# Designing a minibinder against TsaE

The target is TsaE from Similichlamydia, the ATPase subunit (type 1) of the tRNA (adenosine(37)-N6)-threonylcarbamoyltransferase complex.

Target sequence: MSLLPGFFQELSTTLSVTSLSPSSVICCFELQQLTDLTSLFLSYLPEKWNSPFWILLVGDMGSGKTTFVRSLAAHVGVETAHSPTFTLLNLHETSRGTLFHFDLFRLQKRQERTDSLEEFLFSPGLKCVEWPTTDLLQQLKQEATVLHWSVVNASVRSLRIDTAQICTT

Starting binder sequence: DDDKKKYRQIEIILFDDDDKLYLKISYYTLSADDDSEKKRLPDKEFTYDEFLKNREEIFEYIKELMAEAN

The two are predicted to dock like this:
């Protein structure tokens, strides 16, 4: 599954988009437009998630990472996306497959091993990973979509989207 | 005449107690049209070290919980 040419083109019809390379764009948007963005992401994934798909979310606390995952989850029927304060991982059954929502902040802060999570990271399903480690980013650089979140102001976010080029065939 | 579809959720949280890191696994089933109707199994708690030692077994347990009804 490739996000590249159709996804970026379609994104630019609704958001302000600046291309950095064939596989990377920056977009700016109001937080209320987030549901359009997450709907678009889901439309470029298979109807059933029979292999792993990764969205890695990088950014400071409060930048929009968890809100993105909640919005995405809502589109697949997960309506109570509480952000438990101490969550490591939520698994949500959906009509399309399992949605995995990781938050690796606390494991990294304690310098604990994250390779213990490999069975979950590489099983079939959609993986939304907040606070990915440097090792995970490197390991998946050819396969994941990486979202780099920044705050412009209270209601506006800037997002750099880096997608894997090699999943195009 | 099928029953209402139910969705499964597993929540895994980390917490500190008495200078040790613990992991708690919670299991829910939710009705698609009513959040207030959920079925919950008893939580399972491990130290993080126990989780590391037994991670294959714990993953298989979670996979069994998440499997579609036979």

All structures and binding effects described here were predicted by computation and are not experimental results.

## 1. E11I and R55A

This mutant scored level with the starting design, which remained the baseline. On the binder's first strand, isoleucine kept E11's contact with target P84 but lost N90. In the binder's helix, A55 still met target S116 and removed a positive charge near target R113. Losses and gains may have cancelled.

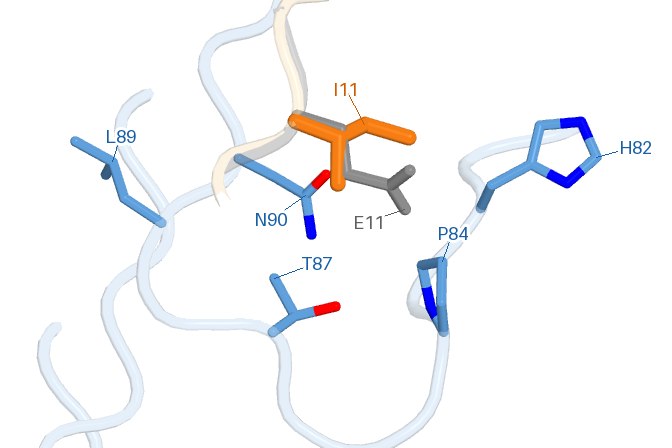
E11I near target P84 and N90, with the old side chain gray, the new one orange and target residues blue. Here and below, any dashes link polar atoms that lie close in one sampled model; a bond that most other predictions lack is treated as absent in the text.

## 2. Y7R

Y7R was predicted to be harmless but no improvement, and was not kept. Near the start of the first strand, tyrosine had rested against target T94, whereas arginine only grazed target G77. The tyrosine's contact therefore seemed dispensable.

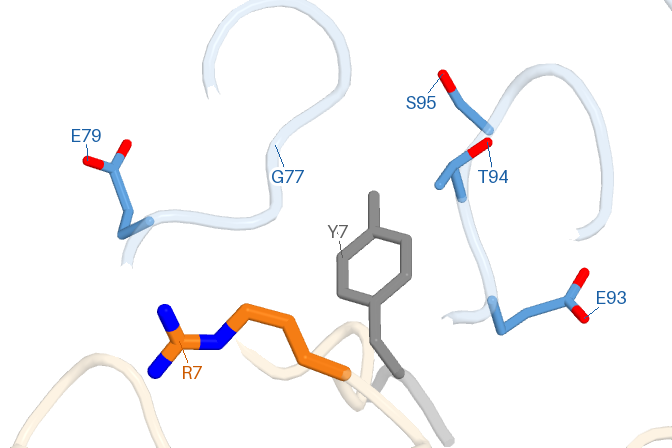
Y7R with target G77, E79, E93 and T94.

## 3. I13V and L21N

Together, these substitutions were predicted to weaken binding sharply. The shorter V13 kept target F86 but no longer reached T87. On the second strand, N21 hydrogen-bonded to target R110 and E112, against which leucine had lain. Binder I10 and M66 also lost target L91. The new hydrogen bonds may have been poor compensation for nonpolar contact, though neither substitution was tested alone.

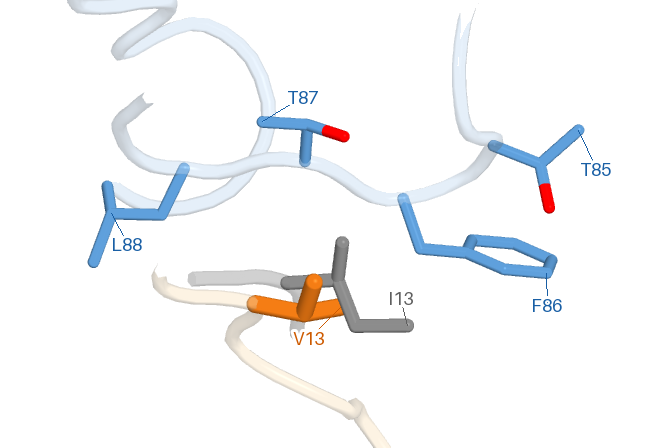
I13V beside target F86 and T87.

## 4. F51Q

The modelled interaction became much weaker with F51Q. Phenylalanine had extended from the binder's helix to L117 on a target helix, while glutamine merely brushed S116. Binder I13, Y48 and M66 each lost a contact too. A flexible amide was probably a poor replacement for a broad ring beside this hydrophobic surface.

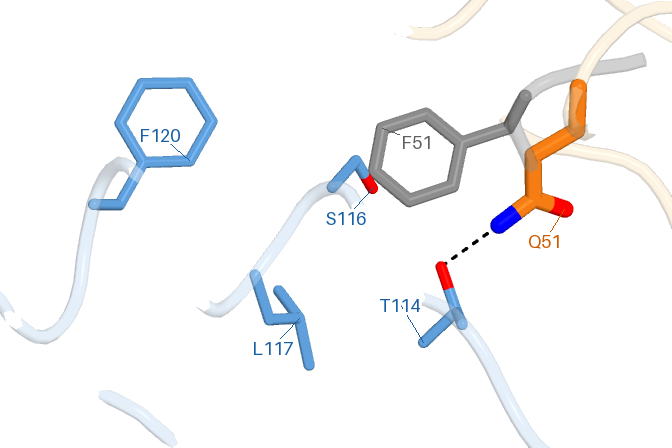
F51Q with target S116, L117 and F120.

## 5. K6Y, E11D and E45T

This mutant scored above the baseline and replaced it. D11 retained target P84 and formed a hydrogen bond with target N90, which the longer glutamate had only leaned against. Binder position 6 stayed marginal to target E93, and position 45 had no persistent target contact in either form. An unfavorable approach between binder E56 and target E119 also disappeared. The new hydrogen bond was a plausible contributor, but the three substitutions were not separated.

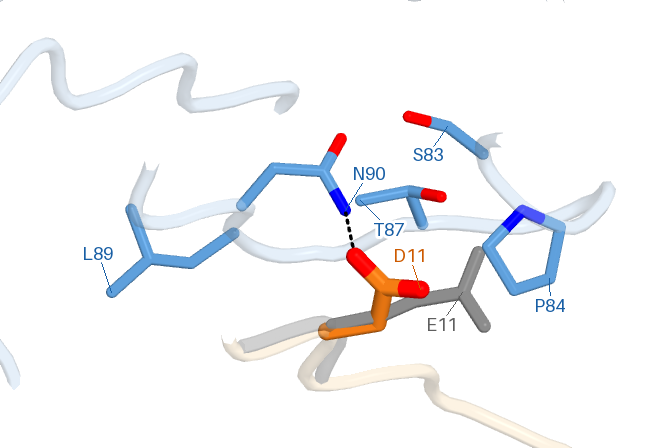
E11D near target P84 and N90.

## 6. D11Q and F51Y

Predicted binding was essentially unchanged by this pair, so the baseline stood. Q11 preserved both the contact with target P84 and the hydrogen bond to N90. Y51 traded phenylalanine's contact with target F120 for one with S116, including a hydrogen bond to its backbone. Unlike glutamine at position 51, tyrosine kept an aromatic ring, which may explain why it was tolerated.

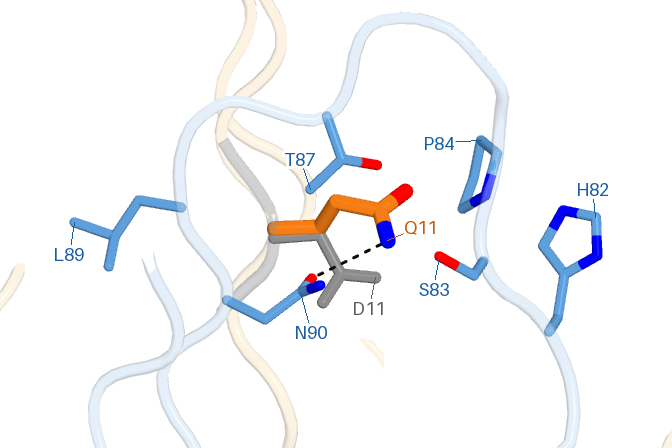
D11Q with target H82, P84 and N90.

## 7. R8K

R8K was predicted to strengthen binding and joined the baseline. Like arginine, lysine paired its backbone with target E93 at the end of the strand pairing and formed a salt bridge to the same residue. The substitution was responsible for the gain, but the unchanged contacts did not reveal why.

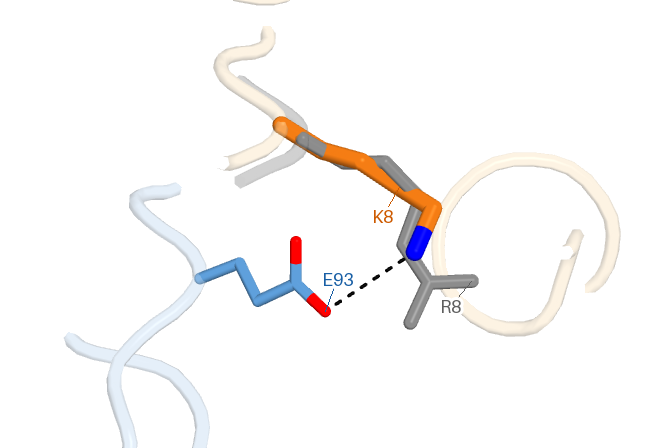
R8K beside target E93.

## 8. I12V and F59H

This mutant scored below the baseline. V12 maintained the backbone hydrogen bonds to target L88 and L89 and still touched L89. In the helix, H59 stayed against target E119 and F120 and added a hydrogen bond to E119, but lost S123. Binder L21, L52 and R55 also shed contacts. Smaller, less hydrophobic side chains may have loosened the fit, although the cost could not be assigned to either one.

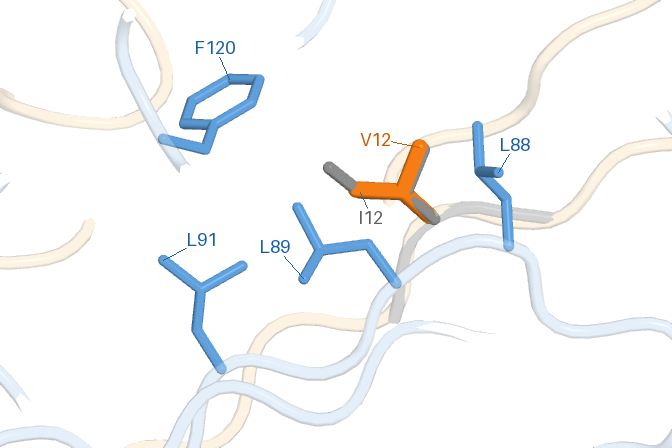
I12V among target L88, L89, L91 and F120.

## 9. I12Y, K20E and F51M

These three substitutions were expected to hurt considerably. Y12 kept its backbone pairing and touched target L88 as well as L89, while position 20 stayed out of steady contact. M51 retained target S116 but lost L117, and binder R55 lost S116. The result was consistent with a need for a ring at position 51, though crowding by tyrosine or the charge reversal could also have contributed.

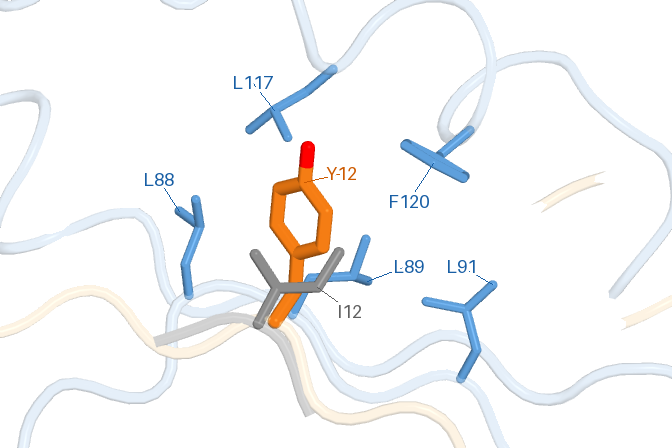
I12Y with target L88, L89, L117 and F120.

## 10. L14Y, F51L and R55K

A large drop in predicted binding followed these substitutions. Y14 kept leucine's backbone pairing with target F86 and its contacts with L88, R106 and L107, and also lay against F86. L51 lost target L117, and K55 lost arginine's salt bridge to target E119. Any of the three could have mattered, but if position 51 was at fault, hydrophobicity alone was not enough there.

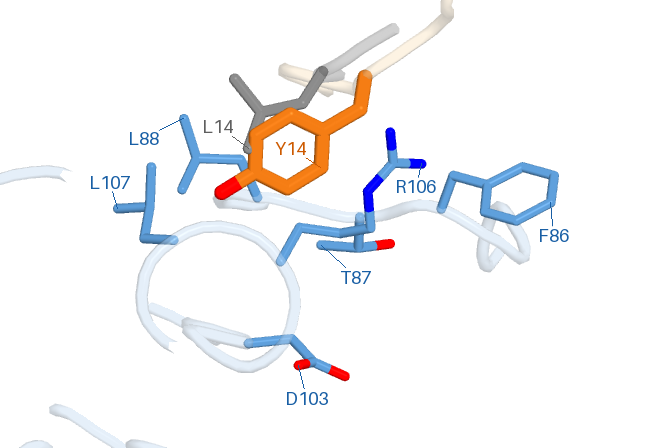
L14Y among target F86, L88, R106 and L107.

## 11. D11Q and L52V

The modelled interaction got weaker with this pair. Q11 held target P84 and N90 and added a hydrogen bond to the backbone of H82, while V52 touched target S116 as leucine had. Further along the strand, however, binder K8 lost its backbone bonds to target E93, and Q9 exchanged its hydrogen bond to H92 for one to N90. Since D11Q had been tolerated in mutant 6, the cost may have come from valine, which suits helices less well, or from the combination.

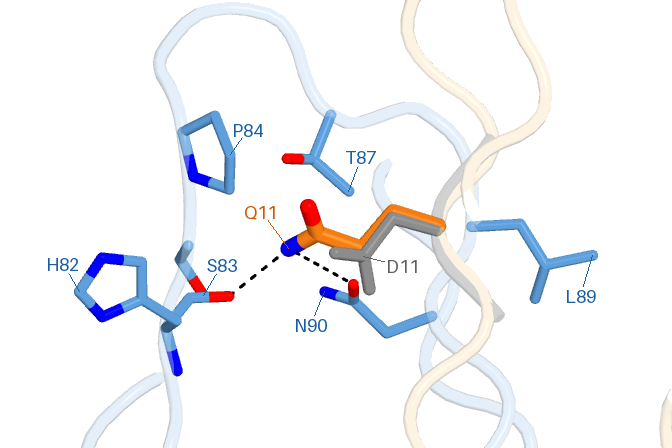
D11Q near target H82, P84 and N90.

## 12. L21I and M66K

This mutant scored far below the baseline. The branched I21 made only glancing contact with target R110 and E112. Near the end of the binder's helix, K66 kept target L91 but left E93 and hydrogen-bonded to T98. Binder K8 lost its salt bridge to E93, and Q9 its hydrogen bond to H92. Poorer packing at position 21 and a new charge beside a leucine were both possible causes.

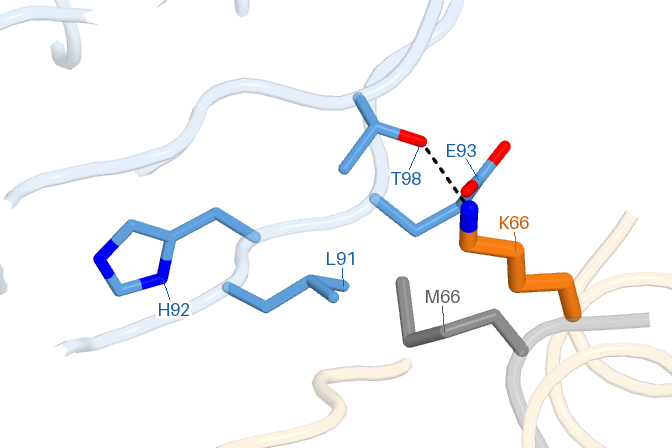
M66K with target L91, E93 and T98.

## 13. Y7F, D16N and L52A

Taken together, these substitutions were predicted to be harmless, but they were not carried forward. F7 met target E93 as tyrosine had. N16 replaced the salt bridges to target R106 and R110 with a hydrogen bond to R110, and A52 scarcely reached target S116. This suggested that neither the charge at position 16 nor the bulk at position 52 was essential.

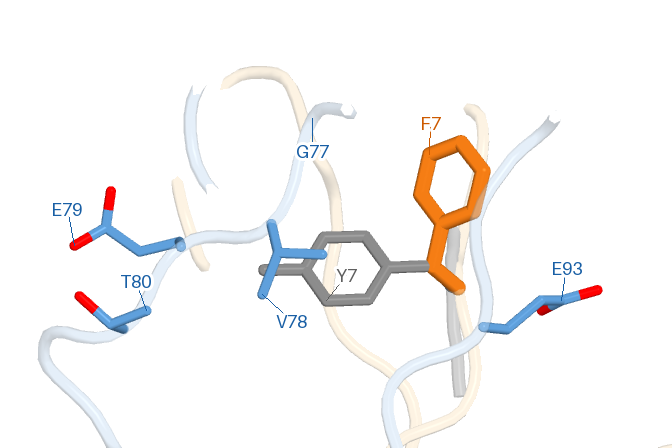
Y7F near target V78, E79 and E93.

## 14. D11A

On its own, D11A was predicted to weaken binding. Alanine still touched target P84 but could not hydrogen-bond to N90, and binder K8 lost its backbone pairing with target E93. A polar side chain here may have helped hold the strand in place. It was evidently not an absolute requirement, since the larger, nonpolar isoleucine had been tolerated in mutant 1, in a different background.

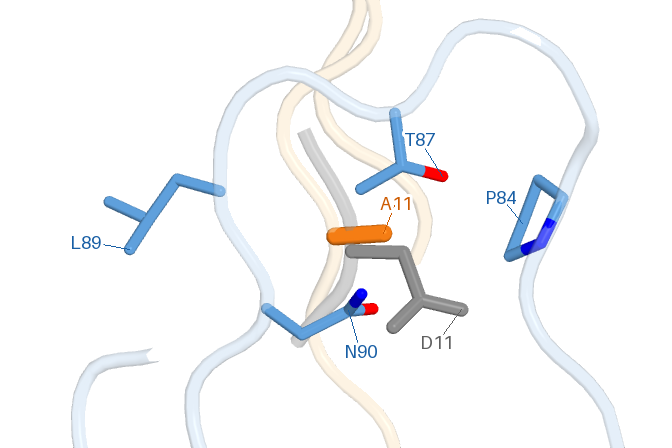
D11A beside target P84 and N90.

## 15. K8V, I10F and L14D

This mutant was expected to hurt binding severely. No reliable bound arrangement emerged, so its contacts could not be assessed. In the baseline, all three positions had paired backbones with the target: K8 with E93, I10 with L91 and L14 with F86. Removing a salt bridge, enlarging position 10 and putting a charge beside target L88 and L107 could each have disrupted that strand.

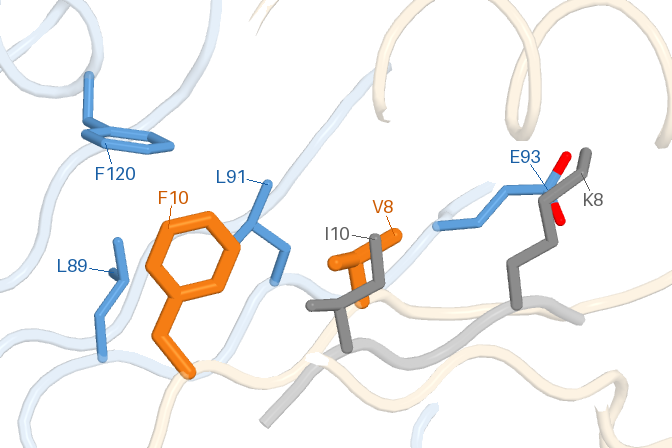
I10F and K8V near target L89, L91, E93 and F120, with the mutant superimposed on the baseline's pose.

## 16. Y48N and E56Y

These helix substitutions scored below the baseline. Y48 had lain against target L107 and E112 and hydrogen-bonded to S116 and the backbone of R113. Asparagine kept only the bond to S116. Y56 gained fuller contact with target E119, but binder K8 lost its backbone pairing with E93. The small amide probably could not fill the tyrosine's place, although its effect was not isolated.

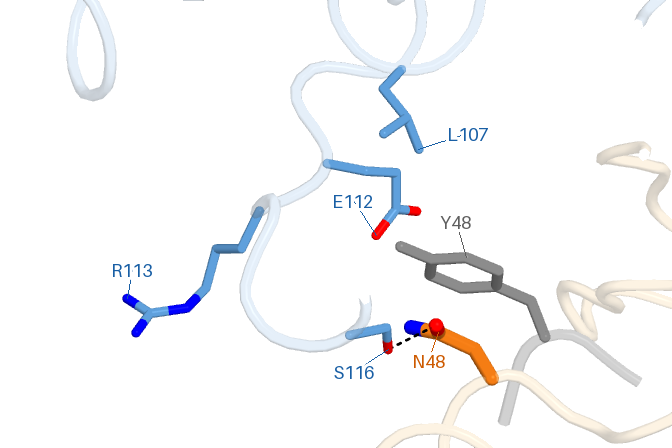
Y48N with target L107, E112, R113 and S116.

## 17. K8Y, Q9K and Y48F

The modelled interaction became far weaker in this mutant. Y8 lost the backbone bonds and salt bridge to target E93, and K9 touched target H92 without glutamine's hydrogen bond. F48 preserved the ring's contacts with target L107 and E112 but, lacking a hydroxyl, lost the bonds to R113 and S116. Polar links thus vanished from both strand and helix, leaving their separate costs unknown.

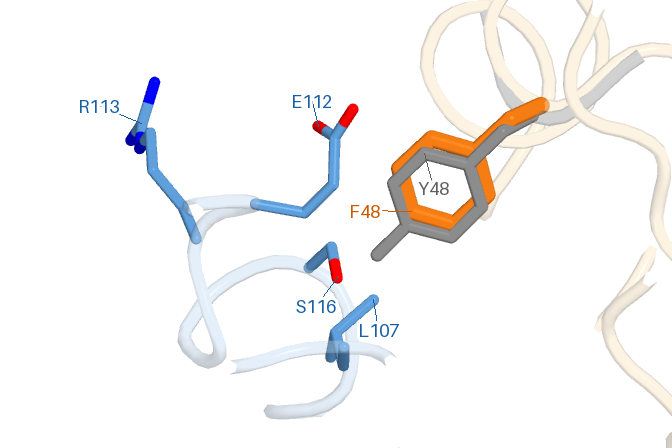
Y48F among target L107, E112, R113 and S116.

## 18. Y7R and E56V

This pair was predicted to strengthen binding and became the new baseline. Whereas Y7 had rested on target E93, R7 lay against V78 and hydrogen-bonded to the backbone of E79. V56 hardly met target E119 but removed a negative charge near it, and binder L52 gained contact with target R113. Y7R alone had made no difference in the starting design, so the gain may have depended on E56V or on the substitutions adopted since.

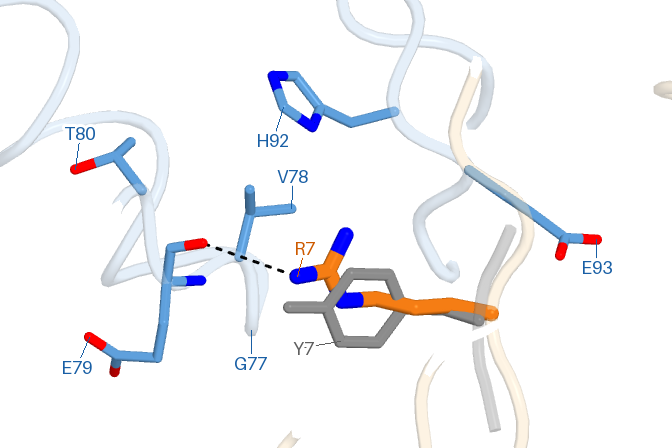
Y7R with target V78, E79 and E93.

## The final design

Mutant 18 was the best design overall and scored far above the start, with a confidently predicted interface. It carried K6Y, Y7R, R8K, E11D, E45T and E56V.

Final binder sequence: DDDKKYRKQIDIILFDDDDKLYLKISYYTLSADDDSEKKRLPDKTFTYDEFLKNRVEIFEYIKELMAEAN

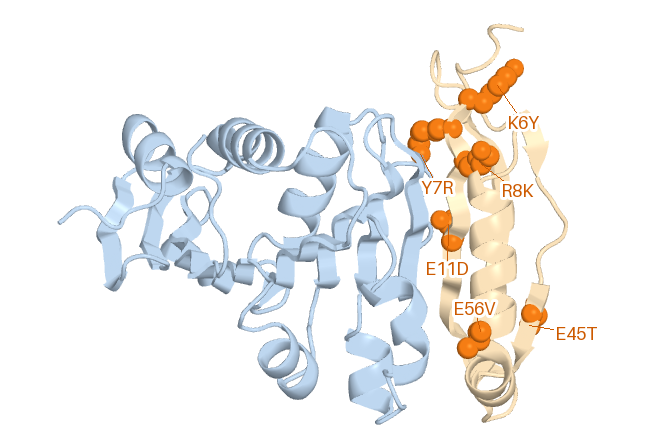
The final complex, with the target pale blue, the binder pale orange and the side chains that differ from the start as orange spheres.

## What the predictions favor against TsaE

The predictions favor a binder strand whose positions 8, 10, 12 and 14 pair backbones with the target between F86 and E93. Lysine is preferred at position 8, opposite target E93, and a short hydrogen-bonding residue such as aspartate suits position 11, opposite N90. Aliphatic side chains at positions 10, 12, 13 and 14, and leucine at 21, appear safest, although replacements there were tested only in combination.

On the binder's helix, the favored residues are an aromatic at position 51 near target L117, tyrosine at 48 to supply both a ring and a hydroxyl, phenylalanine at 59 against target F120, and methionine at 66 against target L91. Positions 7, 16 and 52 appear more forgiving, and the best design has arginine at 7 and no negative charge at 56.

The clearest changes to avoid are glutamine at position 51 and alanine at 11, each predicted to be harmful alone. More broadly, the predictions disfavor nonaromatic residues at 51, charged or polar residues in place of hydrophobic contacts, and changes that loosen the strand's hold on target E93.